Target, the Kif4 protein of Symbiodinium (possibly one domain of it): MSRAAFRTLGPEDEEEDDPRKHDCKGRLDQREAVFNFKQQKLQTDMEMWFMEAVPEIFGASDSDDLDESLQEDAQAEIIEKICSTGDCEAMRQTLLDWLAQCPDPHRRDDFVGKAVSMALKVNMAGRSQK
Starting binder, a nanobody: QVQLVESGGGLVQPGGSLRLSCAASGFTFSERFMSWVRQAPGEGFEWVSSISKSGRVSDGDSAKGRFTTSRDDAKNTLYLQMSNLQPEDTGVYYCATPSGDSPDDFDFSWGQGTQVTVSS

Every structure and every binding verdict below was computed, not measured at the bench. Residues are numbered sequentially along each chain, not by an antibody scheme.

The starting nanobody sat mainly against a target helix that mixes greasy and charged side chains. Binder residues Phe33, Ser35, Val37, Trp47, Ala96, Phe108 and Trp110 all touched the target's Met48, with the target's Trp49, Thr44 and Met51 close by. Around this greasy center lay charge. The binder's Arg56 formed a salt bridge with the target's Glu52 and reached Ser61 and Asp62 in a loop, while its Asp105 paired with the target's Lys121. The binder's Phe106 rested on the target's Trp49 and Met118.

### Mutant 1: Asp107Glu

This CDR3 substitution lengthened an acidic side chain, and the mutant was about as good a predicted binder as the start, which remained the current lead. Asp107 had sat near the target's Asp45, an unfavorable pairing of like charges. Glu107 instead touched the target's Leu42. Nearby, the binder's Phe106 lost its contact with the target's Trp49, which may have offset any relief from the repulsion.

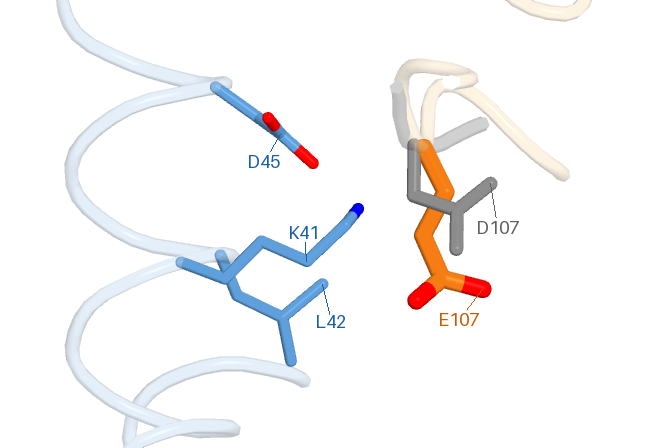
Asp107Glu near the target's Lys41, Leu42 and Asp45, with the old side chain gray, the new one orange and the target's residues blue. Each close-up shows one of several predicted models, with close polar atoms joined by dashes; some don't hold up in repeat predictions, and the text doesn't count them.

### Mutant 2: Asp105Leu/Phe108Tyr

With these two CDR3 substitutions, the mutant was a far poorer predicted binder, and neither was kept. Asp105 had paired with the target's Lys121; Leu105 had no steady partner. Phe108 had lain against the target's Asp45, Met48 and Trp49, with its backbone hydrogen-bonded to Lys41 and Asp45. Tyr108 kept only Asp45, by contact and a hydrogen bond. The whole binder also settled in a different pose, so the damage cannot be assigned to either substitution.

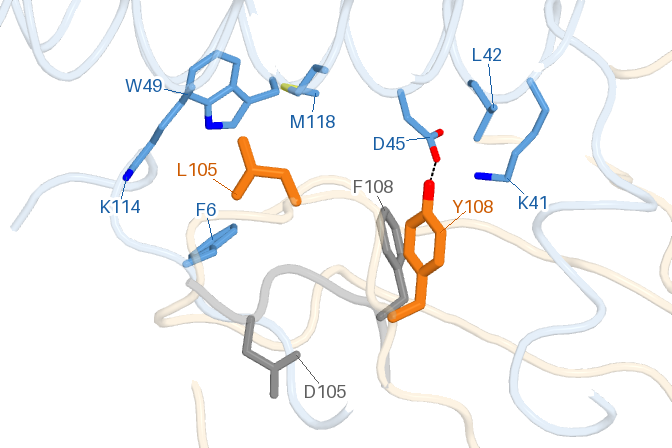
Asp105Leu and Phe108Tyr, with the old binder laid onto the new pose, near the target's Asp45, Trp49, Lys114 and Met118.

### Mutant 3: Phe108Val

Replacing the aromatic ring at 108 with a small aliphatic side chain was predicted to impair binding severely, and the lead stood. Val108 still touched the target's Asp45 and Met48, but contact with Trp49 was gone, as were the backbone hydrogen bonds to Lys41 and Asp45. The pose shifted, and the binder's Phe33 and Trp47 both left Met48. Valine was probably too small to fill the space that the phenylalanine had occupied.

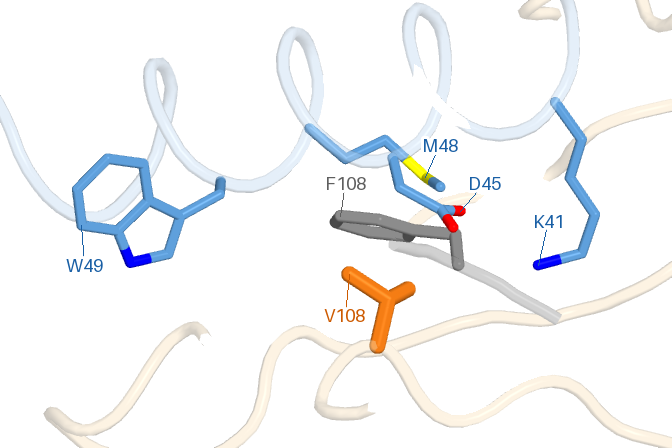
Phe108Val near the target's Lys41, Asp45, Met48 and Trp49.

### Mutant 4: Phe108Thr

Threonine at the same position, tried on the same lead, also gave a far poorer predicted binder, and it was dropped. Thr108 gained a hydrogen bond to the target's Asp45 and kept contact with Met48, yet it lost Trp49 and the backbone hydrogen bonds. Elsewhere, the binder's Arg56 picked up a salt bridge with the target's Asp64. These new polar links did not rescue the mutant, perhaps because threonine, like valine, lacks the bulk and aromatic face of phenylalanine.

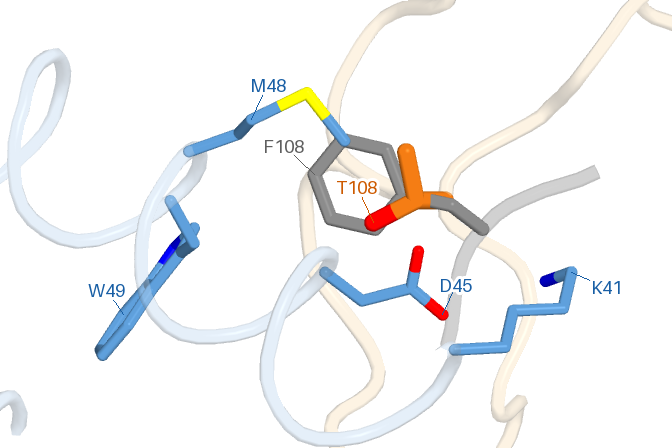
Phe108Thr near the target's Lys41, Asp45, Met48 and Trp49.

### Mutant 5: Asp59Tyr/Ala96Val

This pair, one substitution in CDR2 and one in CDR3, made a far poorer predicted binder, and the lead was unchanged. Residue 59 had no steady target contact before or after. Val96 touched the target's Met48, just as Ala96 had. The losses came nearby: the binder's Phe108 gave up its backbone hydrogen bonds to Lys41 and Asp45, and its Trp110 left Met48. The added bulk of valine may have disturbed this tight region, but the pair was never separated.

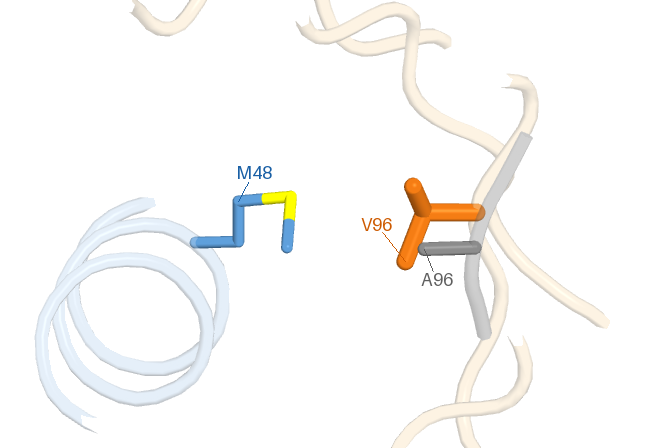
Ala96Val beside the target's Met48.

### Mutant 6: Phe33Pro

Proline in place of the CDR1 phenylalanine was predicted to impair binding, though less drastically than the changes at 108, and it was not carried forward. Phe33 had covered the target's Met48, Trp49 and Glu52; Pro33 kept only Glu52. The pose shifted, and the binder's Ser35 also lost Met48. The likely cause was the loss of a large aromatic surface from the greasy center.

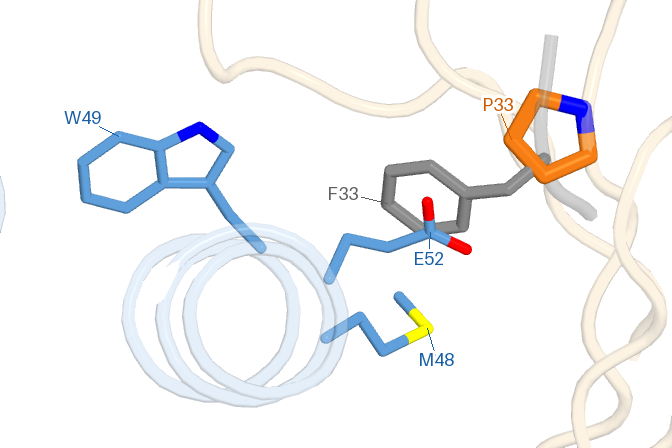
Phe33Pro near the target's Met48, Trp49 and Glu52.

### Mutant 7: Ser52Asn

This small polar exchange in CDR2 left predicted binding essentially level, so the lead stayed put. Ser52 had only grazed the target's Glu52, and Asn52 only grazed Ser61. The binder's Arg56 lost its hydrogen bond to the backbone of Ser61. Position 52 was probably too marginal for one polar side chain to matter more than another.

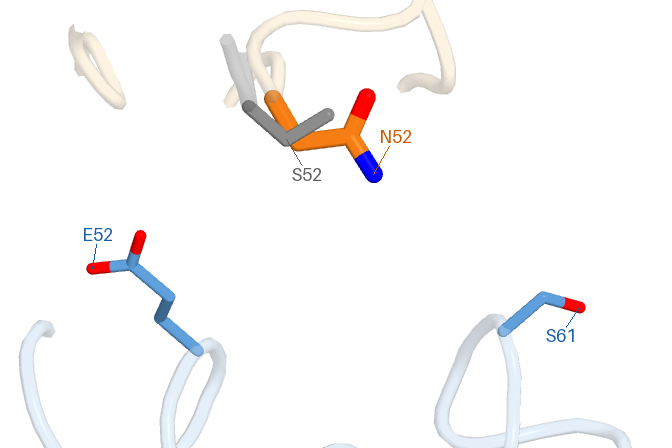
Ser52Asn near the target's Glu52 and Ser61.

### Mutant 8: Arg56Val/Pro98Arg

Together, these CDR2 and CDR3 substitutions gave a better predicted binder, and both were carried forward in a new lead. Arg56 had held the target's Glu52 by a salt bridge and touched Ser61 and Asp62; Val56 touched only Asp62. Pro98 had contacted nothing steadily, whereas Arg98 formed a salt bridge with Glu52. The positive charge facing Glu52 had in effect moved from CDR2 to CDR3. The pose shifted too, and the binder's Ser58 gained a hydrogen bond to the target's Glu72. Which substitution helped more is unknown.

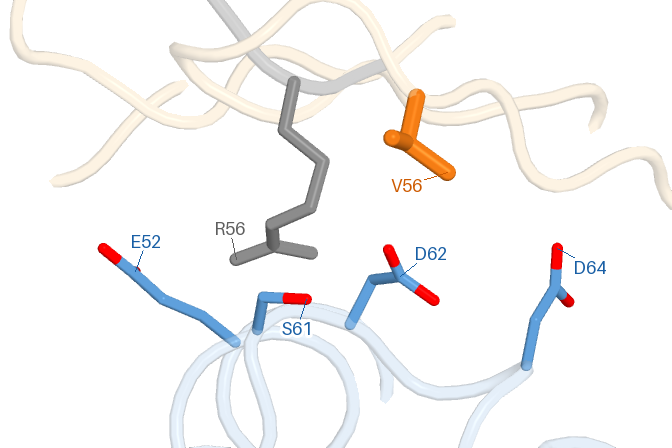
Arg56Val near the target's Glu52, Ser61, Asp62 and Asp64.

### Mutant 9: Phe33Lys/Asp104Trp

Tested on the new lead, this pair was predicted to bind about equally well and was not adopted. In the lead, Phe33 touched the target's Met51 and Glu52; Lys33 kept Glu52 and hydrogen-bonded to the backbone of Met51. Asp104 had paired with the target's Lys114 while lying near the like-charged Asp110. Trp104 gave up that salt bridge but rested on Phe111 and Lys114. New contacts may simply have balanced lost ones.

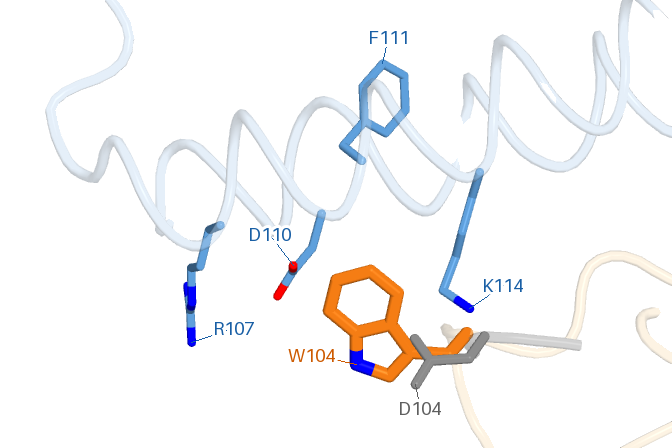
Asp104Trp near the target's Arg107, Asp110, Phe111 and Lys114.

### Mutant 10: Ser58Arg/Asp107Gly

This CDR2 and CDR3 pair was predicted to improve binding, and both substitutions entered the lead. Ser58 had made a single hydrogen bond to the target's Glu72. Arg58 formed salt bridges with Asp64 and Glu72 and also touched Ser63. At 107, contact was marginal throughout: Asp107 grazed the target's Lys121, and Gly107 grazed Asp45. A positive charge facing an acidic patch is the plainest explanation, though the removal of Asp107 may have contributed.

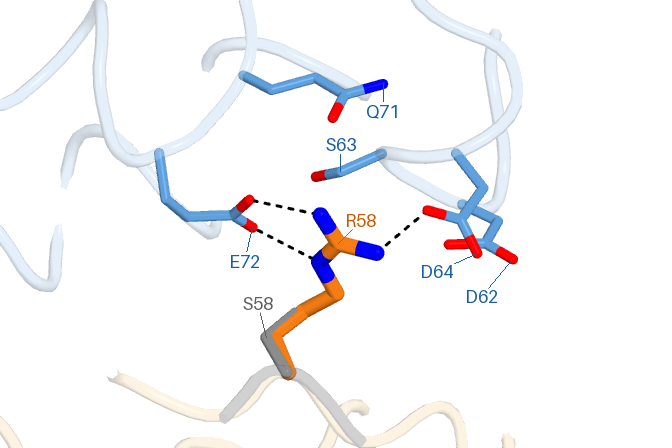
Ser58Arg near the target's Asp62, Ser63, Asp64, Gln71 and Glu72.

### Mutant 11: Phe33Tyr/Asp104Ser

With this CDR1 and CDR3 pair, the mutant was a poorer predicted binder, and the lead held. Tyr33 kept contact with the target's Glu52 and hydrogen-bonded to the backbone of Ser61, but it lost Met51. Ser104 still touched Lys114 without the salt bridge that Asp104 had made. The missing charge pair may have mattered, yet Asp104Trp had also lost it without a predicted penalty, so the contacts do not settle the cause.

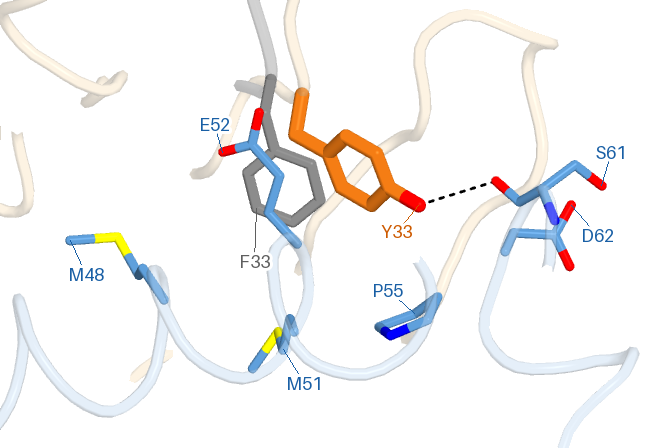
Phe33Tyr near the target's Met48, Met51, Glu52, Ser61 and Asp62.

### Mutant 12: Arg98Tyr

Removing the arginine introduced earlier was predicted to impair binding severely, so Arg98 stayed. Its salt bridge with the target's Glu52 vanished, and Tyr98 found no steady contact. The binder's Trp47 also lost Glu72, and its Asp104 lost the salt bridge with Lys114. A neutral tyrosine could not replace the positive charge opposite Glu52, which probably explains part of the fall.

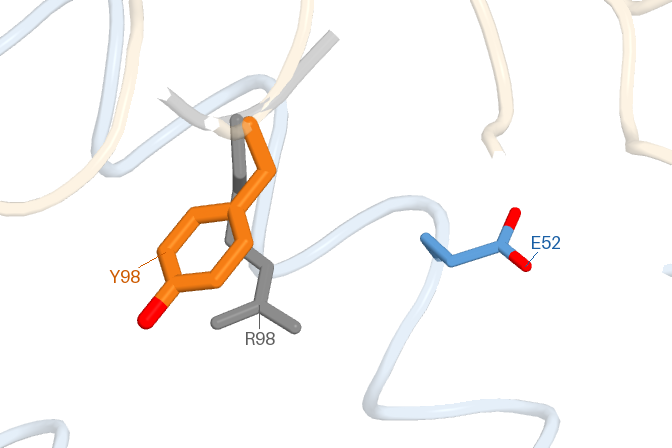
Arg98Tyr near the target's Glu52.

### Mutant 13: Arg58Asn/Phe106Val

This pair left predicted binding about where it was, and neither substitution was kept. Asn58 replaced the salt bridges of Arg58 with hydrogen bonds to the target's Ser63 and Glu72. Phe106 had touched Trp49 and Met118; Val106 touched both and Lys114 as well. The pose shifted, and the backbone of the binder's Pro103 gained a hydrogen bond to Lys114. A loss at 58 may have been offset at 106, but the pair cannot show this.

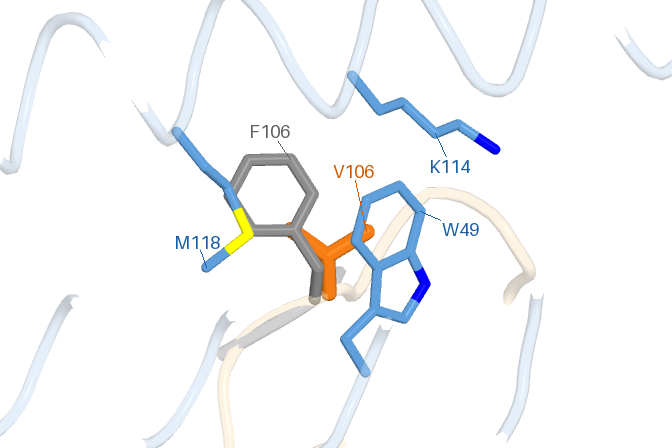
Phe106Val, with the old binder laid onto the new pose, near the target's Trp49, Lys114 and Met118.

### Mutant 14: Phe106Leu

This single CDR3 substitution gave a better predicted binder and became part of the lead. Leu106 kept the target's Trp49 and Met118 and added Lys114, while the backbone of the binder's Pro103 hydrogen-bonded to Lys114. There were losses as well: the salt bridge between Arg98 and the target's Glu52, and the backbone hydrogen bond from Phe108 to Asp45. A compact aliphatic side chain may have suited this pocket better than a flat ring.

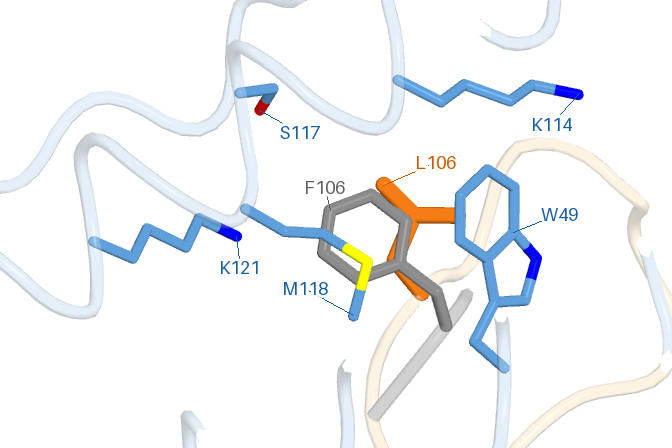
Phe106Leu near the target's Trp49, Lys114, Ser117, Met118 and Lys121.

### Mutant 15: Phe108Tyr

Tyrosine at 108, now tested alone, was predicted to bind about as well as the lead, which did not change. Tyr108 kept the target's Asp45, Met48 and Trp49, along with the backbone hydrogen bond to Lys41, and its side chain hydrogen-bonded to the backbone of Trp49. The binder's Val37 lost Met48. Keeping the aromatic ring probably preserved the essential contact. This also hints that Asp105Leu did much of the harm in mutant 2, although the lead had changed since then.

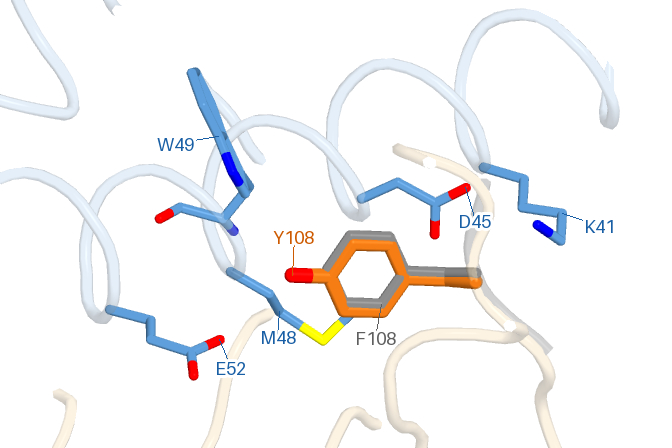
Phe108Tyr near the target's Lys41, Asp45, Met48, Trp49 and Glu52.

### Mutant 16: Phe33Arg/Leu106Val

This pair produced no real change in predicted binding, and the lead remained. Arg33 kept the target's Glu52 but lost Met51. Val106 held Trp49 and Met118 but lost Lys114. Meanwhile, the binder's Arg98 regained its salt bridge with Glu52. That recovery may have compensated for the contacts lost at 33 and 106.

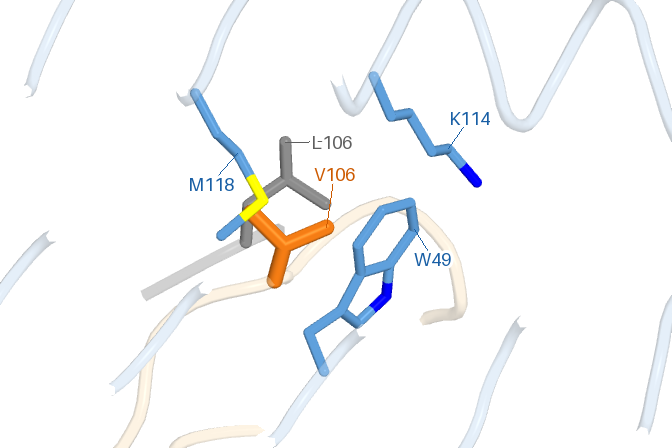
Leu106Val near the target's Trp49, Lys114 and Met118.

### Mutant 17: Ala96Pro/Phe108Pro

Two prolines in CDR3 made a far poorer predicted binder, and both were rejected. Pro96 still touched the target's Met48. Pro108 touched Lys41 and Asp45 but lost Met48, Trp49 and the backbone hydrogen bond to Lys41. The pose shifted, and the binder's Val37 left Thr44 and Met48. Loss of the aromatic ring at 108 is a likely contributor, though Ala96Pro was not tested apart.

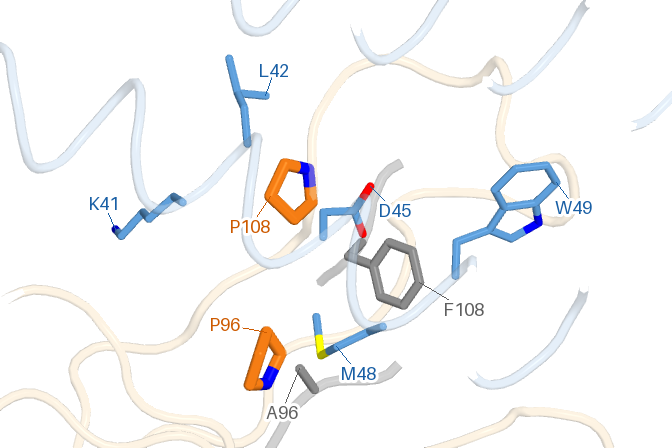
Ala96Pro and Phe108Pro near the target's Lys41, Asp45, Met48 and Trp49.

### The best design

The best predicted binder was the lead from mutant 14, carrying Arg56Val, Ser58Arg, Pro98Arg, Phe106Leu and Asp107Gly. It was predicted to bind far better than the start.

Final binder: QVQLVESGGGLVQPGGSLRLSCAASGFTFSERFMSWVRQAPGEGFEWVSSISKSGVVRDGDSAKGRFTTSRDDAKNTLYLQMSNLQPEDTGVYYCATRSGDSPDDLGFSWGQGTQVTVSS

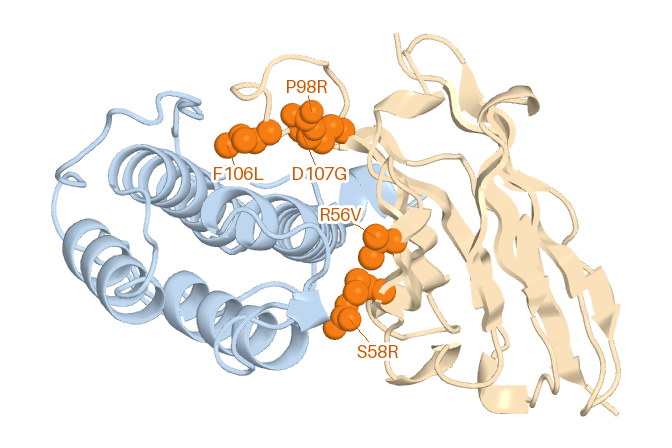
The whole final complex, with the target pale blue, the binder pale orange and the side chains that differ from the start shown as orange spheres.

### What this target wants from a binder

The predictions favor an aromatic side chain at binder position 108, set against the target's Asp45, Met48 and Trp49. Tyrosine matched phenylalanine when tested alone, while valine and threonine failed badly. Position 106 favors a greasy side chain against Trp49, Lys114 and Met118. Leucine improved on phenylalanine; valine appeared only in pairs that came out level.

Positive charge suits the acidic surroundings. Arg98 faces Glu52, and its loss to tyrosine was costly, even though the salt bridge is absent from the final model. Arg58 faces Asp62, Asp64 and Glu72, but its benefit arrived together with Asp107Gly, and asparagine in another pair came out level. With Arg98 present, position 56 can apparently be a plain valine.

Position 33 is more forgiving: lysine and arginine appeared in pairs that held level, while proline alone was worse. Small Ala96 is best left alone, since both pairs that altered it fell sharply, though neither isolates it. The same caution covers Asp105, whose only replacement, leucine, came in a failed pair.